Interviewer: The target is the septum formation inhibitor from Enterobacteriaceae: MSNTPIELKGSSFTLSVVHLHDANPEVIRQALEDKIAQAPAFLRHAPVVVNIASIEEEVEWRAINEAIAATGLRIMGVSGCKIPRLKTEIDRAGIPLLTEGKEKASRPAPSEPTRRRQLLVRSQKRV

The starting nanobody, numbered sequentially like the target, is: QVQLVETGGGLVQPGGSLRLSCTASGFTFSYYSMNWVRQAPGKGLEWLSLISSSGDYTSYADSVKGRFTISRDNAKNTLYLQMNSLQPDDTAVYFCARSRGGYIVKSLSGVDHWGQGTQVTVSS

In silico complex, binder last:
Amino acid sequence: MSNTPIELKGSSFTLSVVHLHDANPEVIRQALEDKIAQAPAFLRHAPVVVNIASIEEEVEWRAINEAIAATGLRIMGVSGCKIPRLKTEIDRAGIPLLTEGKEKASRPAPSEPTRRRQLLVRSQKRV
Amino acid sequence: QVQLVETGGGLVQPGGSLRLSCTASGFTFSYYSMNWVRQAPGKGLEWLSLISSSGDYTSYADSVKGRFTISRDNAKNTLYLQMNSLQPDDTAVYFCARSRGGYIVKSLSGVDHWGQGTQVTVSS
Repeated sequence: MSNTPIELKGSSFTLSVVHLHDANPEVIRQALEDKIAQAPAFLRHAPVVVNIASIEEEVEWRAINEAIAATGLRIMGVSGCKIPRLKTEIDRAGIPLLTEGKEKASRPAPSEPTRRRQLLVRSQKRV
Repeated sequence: QVQLVETGGGLVQPGGSLRLSCTASGFTFSYYSMNWVRQAPGKGLEWLSLISSSGDYTSYADSVKGRFTISRDNAKNTLYLQMNSLQPDDTAVYFCARSRGGYIVKSLSGVDHWGQGTQVTVSS
């Protein structure tokens, strides 16, 4: 019988996407630390994609990257980059430039708390 | 508070040189692009030069390109401007200026904080 040491298959993974609307590294770091503190078991050392589609000017990518990494998040790639010199800088840092796809809405916590409670209230009113 | 303090101005003869320094405090200096800007007597503000946070990228206005050199020492929180071949029309107040956090904008519109300035006078 033959053994195959590997299989190459396509698959899909869902990652958190950090959308940057401000390029200030100190603001970014504080905002991320606040989010991580709210869900440390989920977000600590989490892999993320950083979307910079809202960034239309030259930015200090090294400082931004350093600020995000300091929170413990692991940058797996960058999407939405529009600026050629910035693309070069990100690529030189060894970070994949990802093709911008459709943004998925943040899922609420599993659709239980708000919608179930709303449904329960409506059920009680039927009586 | 963000503070930027310029030193090194003075009187110099035409063709002379000066080195300006700017000591920064109250923010993480290594996160910000820094700029030099000047205002000649009776004139508006003129953006001169930018250096990126790491120092890897520099840019100059055409009026000073080749004569002025911007540099920084992040360990000392200090920005520098070496000015060579000075002429009377370089006479101005020279300002150290910080770029908006995270941005590299080669104009006055990118500046969010200013120093008090240092006078440079080029006269025979």

Designer: All structures and binding outcomes here are model predictions, and none is an experimental measurement.

Interviewer: What happens with F27N/V105H in the binder?

Designer: Neither F27 in CDR1 nor V105 in CDR3 has a steady contact with the target. Even so, the design is far less likely to bind, by the model, and the starting sequence remains the template. No reliable pose emerges. The old contacts don't explain this, and the two changes cannot be separated.

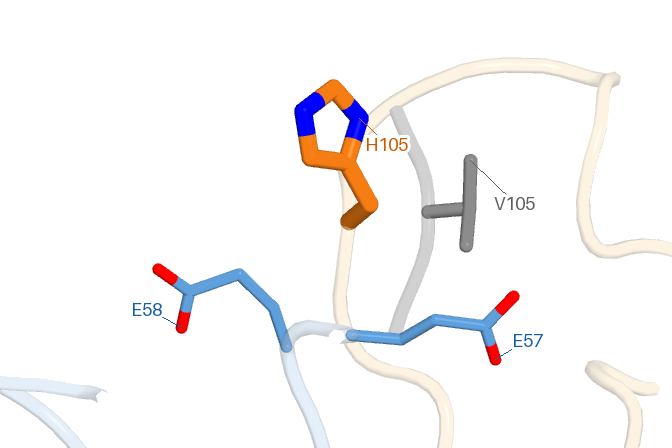
V105H is shown with target E57 and E58, with the old side chain in gray, the new one in orange and target residues in blue. The close-ups each come from a single predicted structure, whose polar contacts are dashed; the description keeps to bonds found in a majority of the models.

Interviewer: What about I104G?

Designer: I104 in CDR3 lies against target E58, V59 and E60 and makes a backbone-to-backbone hydrogen bond with E58. The model finds the glycine version far less likely to bind and cannot place it with confidence. Glycine can still form a backbone bond, so the loss probably comes from removing the side chain's packing and loosening the loop.

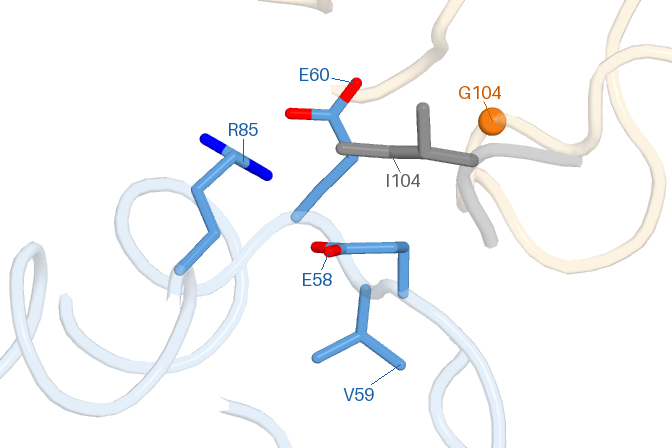
I104G is overlaid on the template's pose beside target E58, V59, E60 and R85.

Interviewer: And S53V, in CDR2?

Designer: S53 hydrogen-bonds to target E60 and R62 through its hydroxyl, and also meets E60 through packing and a backbone hydrogen bond. With valine, binding is less likely, by the model. Valine keeps the backbone bond and touches target E60 and A63, but has no hydroxyl, which probably accounts for the decline. Binder Y31 also loses target A63, and binder S33 loses its backbone bond to E60.

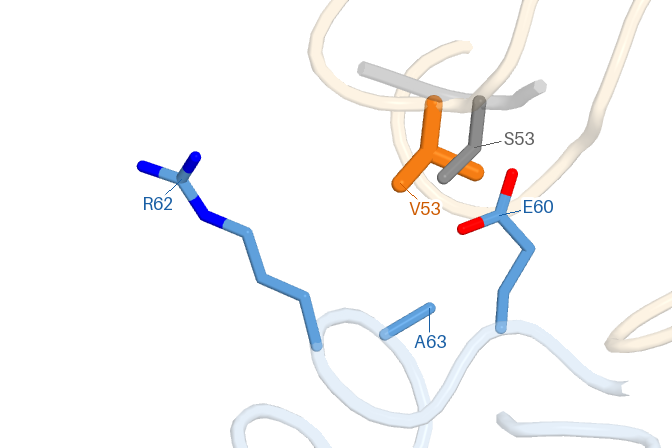
S53V is shown with target E60, R62 and A63.

Interviewer: How does Y103P fare?

Designer: Y103 in CDR3 rests on target A23, E57 and V59. The proline design is predicted to be less likely to bind, and its pose is uncertain. Proline removes the aromatic ring and restricts the backbone, either of which could disturb the fit.

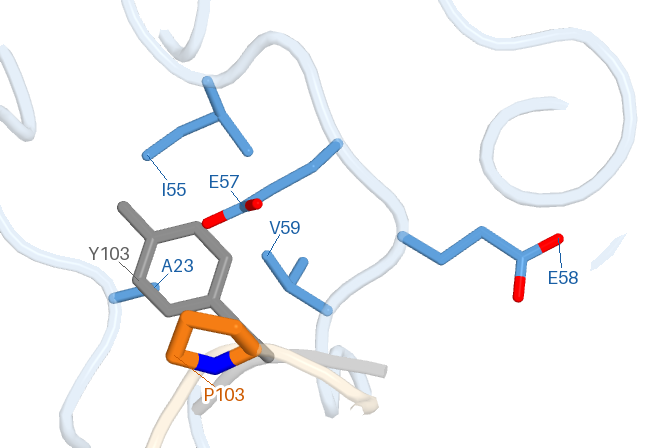
Y103P is shown with target A23, I55, E57, E58 and V59.

Interviewer: What does G101K do?

Designer: G101 in CDR3 makes a backbone-to-backbone hydrogen bond with target N24. By the model, lysine makes binding far less likely, with no dependable pose. Glycine allows a close approach and unusual backbone angles, and the loop may need one or both here.

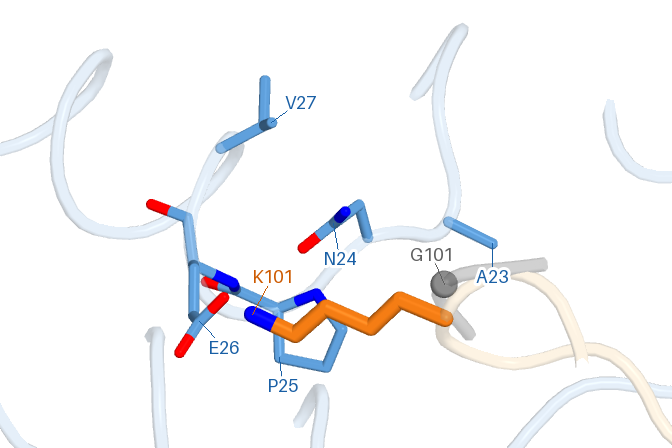
G101K is overlaid on the template's pose near target A23, N24, P25, E26 and V27.

Interviewer: And S33G/Y103F together?

Designer: S33 in CDR1 hydrogen-bonds to target E60 through both backbone and side chain, while Y103 covers target A23, E57 and V59. This design is far less likely to bind, according to the model, which gives it no confident placement. Each change removes a hydroxyl. Losing serine's bond to E60 is a plausible cause, but neither change appears alone.

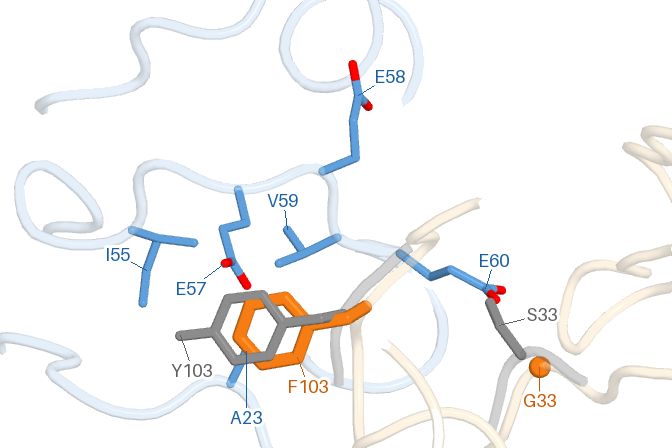
S33G/Y103F is shown with target A23, I55, E57, E58, V59 and E60.

Interviewer: What about G102E?

Designer: The backbone of G102 hydrogen-bonds to the backbone of target E60. The prediction is that glutamate leaves the nanobody far less likely to bind, without a trustworthy pose. It may crowd this close approach, and it brings negative charge toward a target loop already carrying E57, E58 and E60.

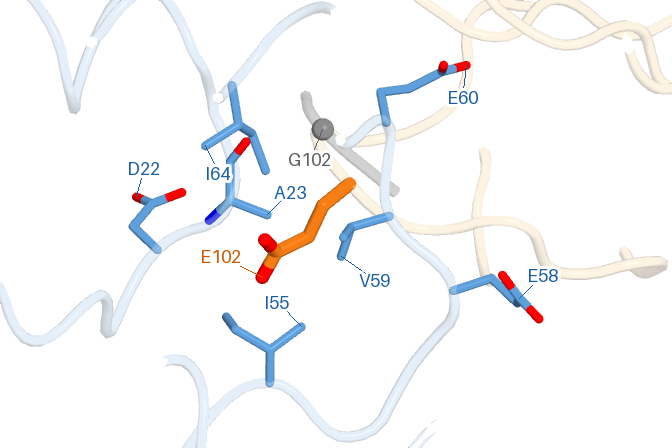
G102E is overlaid on the template's pose among target residues including D22, A23, E58, V59 and E60.

Interviewer: What happens with S52K?

Designer: S52 in CDR2 only grazes target E60. The lysine design is more likely to bind, by the model, and becomes the template. K52 lies along E60 and forms a salt bridge with target E89, although binder Y57 loses its packing against target R85. Lysine's length and positive charge probably let it use an acidic partner beyond serine's reach.

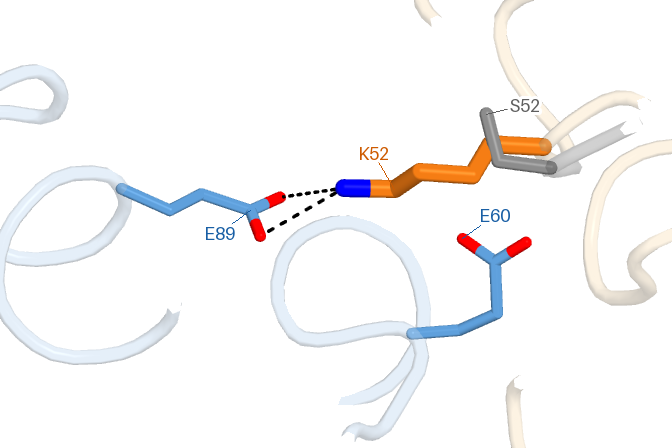
S52K is shown with target E60 and E89.

Interviewer: How about Y31W/R100K?

Designer: In this template, Y31 in CDR1 sits against target P25, E26, A63 and A67, and R100 in CDR3 forms a salt bridge with target E57. The model rates the pair more likely to bind, so both changes enter the template.

W31 keeps the tyrosine's partners, adds packing against target R29 and E66, and hydrogen-bonds to E66. K100 has no steady contact, and binder Y32 trades a hydrogen bond to target E26 for packing against P25. The larger ring plausibly spans the two target helices better, though this design alone cannot assign the credit.

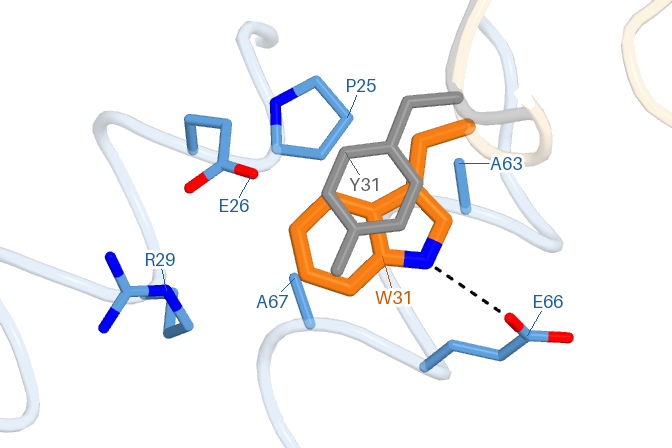
Y31W is shown with target P25, E26, R29, A63, E66 and A67.

Interviewer: What does V105R do?

Designer: V105 has no lasting contact with the target. With arginine, binding is more likely, by the model, and the change joins the template. R105 forms a salt bridge with target E57, the former partner of binder R100. The gain probably comes from giving that acidic side chain a positive neighbor again.

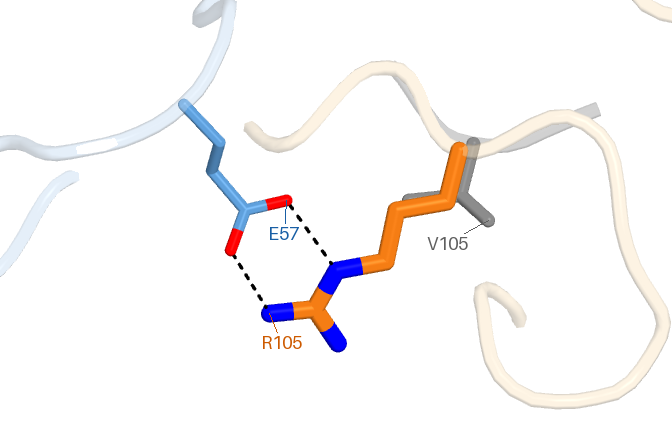
V105R is shown with target E57.

Interviewer: And G101K on this template?

Designer: G101 still pairs its backbone with that of target N24. Once more the model finds lysine far less likely to bind and settles on no reliable pose. The contacts gained elsewhere apparently cannot make up for disturbing this part of CDR3.

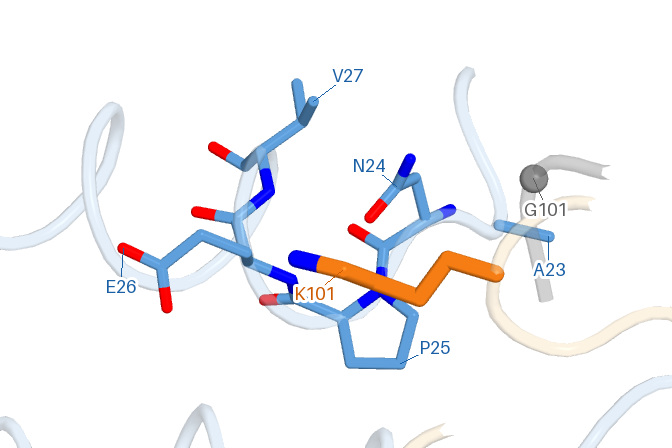
G101K is overlaid on the current template's pose near target A23, N24, P25, E26 and V27.

Interviewer: What about S33R/G102N?

Designer: Both old residues hold target E60, S33 by backbone and side-chain hydrogen bonds and G102 backbone to backbone. The design is far less likely to bind, by the model. R33 packs against E60 and forms a salt bridge with it, while N102 touches target A23, V59 and E60 and hydrogen-bonds to E60's backbone.

However, the pose shifts. Binder T28 and Y32 gain contacts with target E26, and binder K52 with target E58, but binder G101 loses its bond to target N24, and binder I104 comes off V59 and E60. The larger side chains seem to displace CDR3, at a cost the new contacts do not repay.

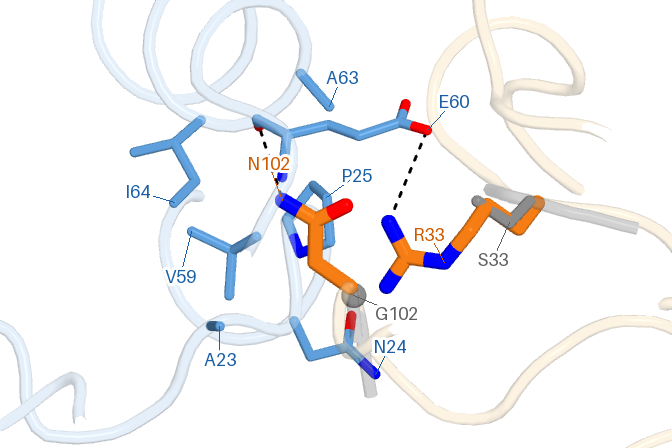
S33R/G102N is shown with target A23, N24, P25, V59, E60, A63 and I64.

Interviewer: What if W31Y restores the tyrosine?

Designer: W31 covers target P25, E26, R29, A63, E66 and A67 and hydrogen-bonds to E66. Going back makes binding less likely in the model, so tryptophan stays. Y31 hydrogen-bonds to R29, and binder T28 and Y32 to E26, but the packing against R29 and E66 and the bond to E66 are gone. Because K100 is unchanged, this isolates a benefit of tryptophan, probably its broader coverage and its bond to E66.

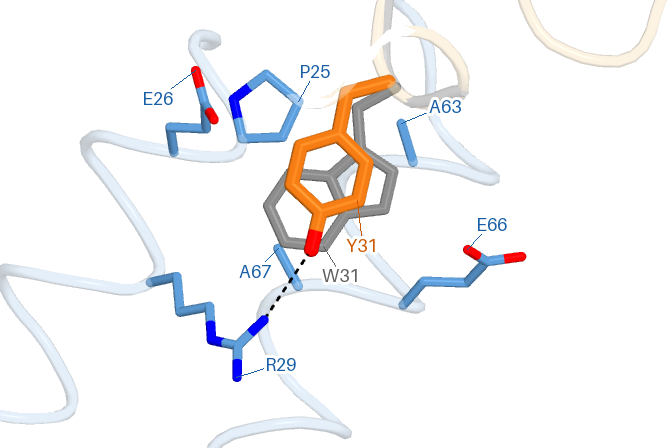
W31Y is shown with target P25, E26, R29, A63, E66 and A67.

Interviewer: And W31V?

Designer: This replaces the same ring lying across the two target helices. By the model, the valine design is far less likely to bind. V31 only brushes target E60, A63 and E66, and the pose moves. Binder Y32 loses target N24 and P25, and binder S53 loses its bond to target R62, while binder K52 and Y57 pick up target E58 and R85, respectively. The order of tryptophan, tyrosine, then valine suggests that this patch favors a broad aromatic surface.

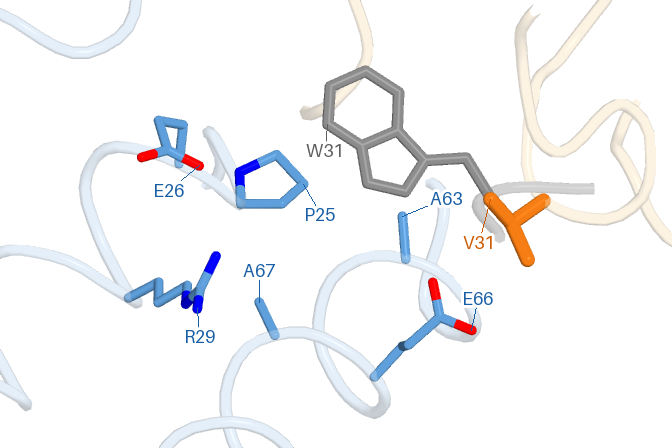
W31V is shown with target P25, E26, R29, A63, E66 and A67.

Interviewer: How does S99N/Y103L fare?

Designer: S99 in CDR3 has no consistent target contact, whereas Y103 rests on target A23, E57 and V59. The pair is predicted to be less likely to bind. N99 finds no steady partner, and L103 keeps only E57. Binder I104 loses its backbone bond to target E58, and binder Y32 loses target N24 and P25. Leucine may fill the ring's space poorly, though N99 could also contribute.

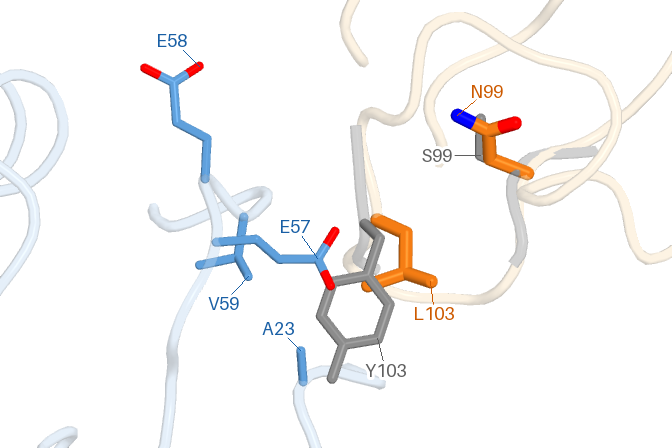
S99N/Y103L is shown with target A23, E57, E58 and V59.

Interviewer: What happens with S30D?

Designer: S30 in CDR1 hydrogen-bonds to target R62 through its backbone. The design is about as likely to bind as the template, by the model, and is not carried forward. D30 keeps that bond, which may explain the tolerance. Its charge sits near the like charge of target E66 without an evident net cost.

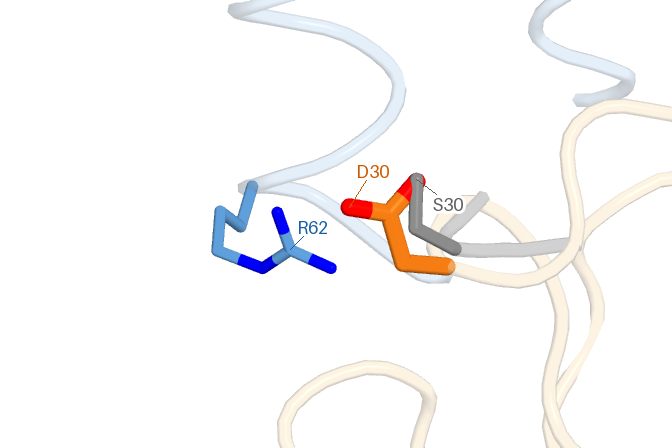
S30D is shown with target R62.

Interviewer: And Y57F in the binder?

Designer: Y57 in CDR2 now makes only glancing contact with target R85. The modelled likelihood of binding is essentially unchanged, and the template keeps tyrosine. F57 has no steady target contact, suggesting that the hydroxyl contributes little.

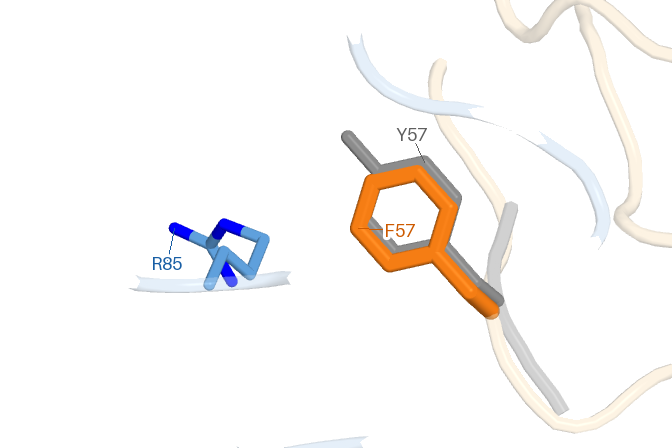
Y57F is shown with target R85.

Interviewer: What does G101I do?

Designer: G101 supplies the backbone bond to target N24. Isoleucine makes the design far less likely to bind, by the model. I101 touches target P25 instead, and the pose shifts. Binder K52 gains target E58 and V59, and binder D56 pairs with target R92, but binder S30, W31 and Y32 lose contacts with target R62, A67 and N24, respectively. Since both lysine and isoleucine fare badly here, the likely problem is bulk or backbone shape.

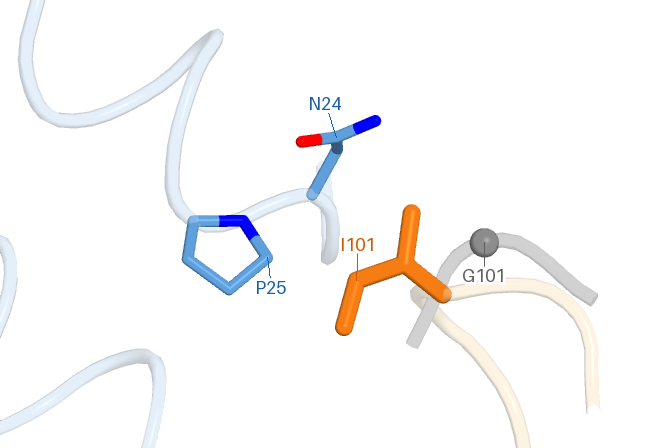
G101I is shown with target N24 and P25, with the template overlaid on the new pose.

Interviewer: Which design comes out best overall?

Designer: The template carrying Y31W/S52K/R100K/V105R has a confidently predicted interface and is far more likely to bind than the start, by the model. Its sequence is: QVQLVETGGGLVQPGGSLRLSCTASGFTFSWYSMNWVRQAPGKGLEWLSLIKSSGDYTSYADSVKGRFTISRDNAKNTLYLQMNSLQPDDTAVYFCARSKGGYIRKSLSGVDHWGQGTQVTVSS

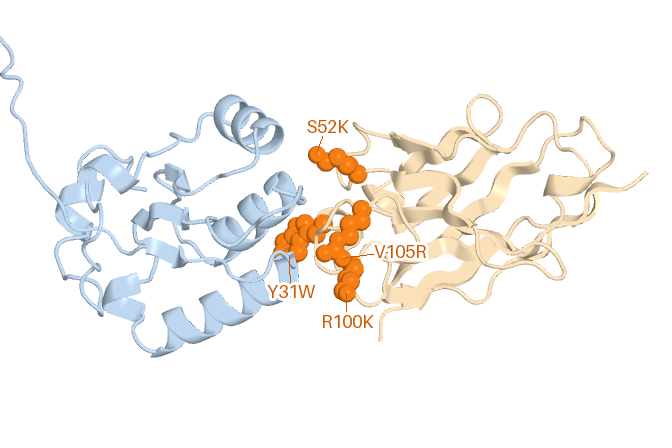
The whole final complex is shown with the target in pale blue, the binder in pale orange and the side chains that differ from the start as orange spheres.

Interviewer: What does this target want from a binder?

Designer: The predictions favor a CDR3 whose backbone lies close against the target's loops. That means keeping glycine at binder positions 101 and 102, bonded to target N24 and E60, with the ring of Y103 and the hydrophobic side chain of I104 packed along target E57 to E60. They also favor small hydroxyl-bearing residues around target E60, namely binder S53 and probably S33, although S33 changes only in pairs.

Around that core, the model prefers tryptophan at binder position 31, across the target helices, and long positive side chains at 52 and 105, reaching target E89 and E57. Binder positions 30 and 57 tolerate the changes tried.

The predictions argue against adding bulk at the two glycines, shrinking binder residues 31 or 104, and removing the ring at 103 or the hydroxyl at 53. Positive charge appears to help on this acidic surface where it can reach a partner without displacing the close backbone contacts.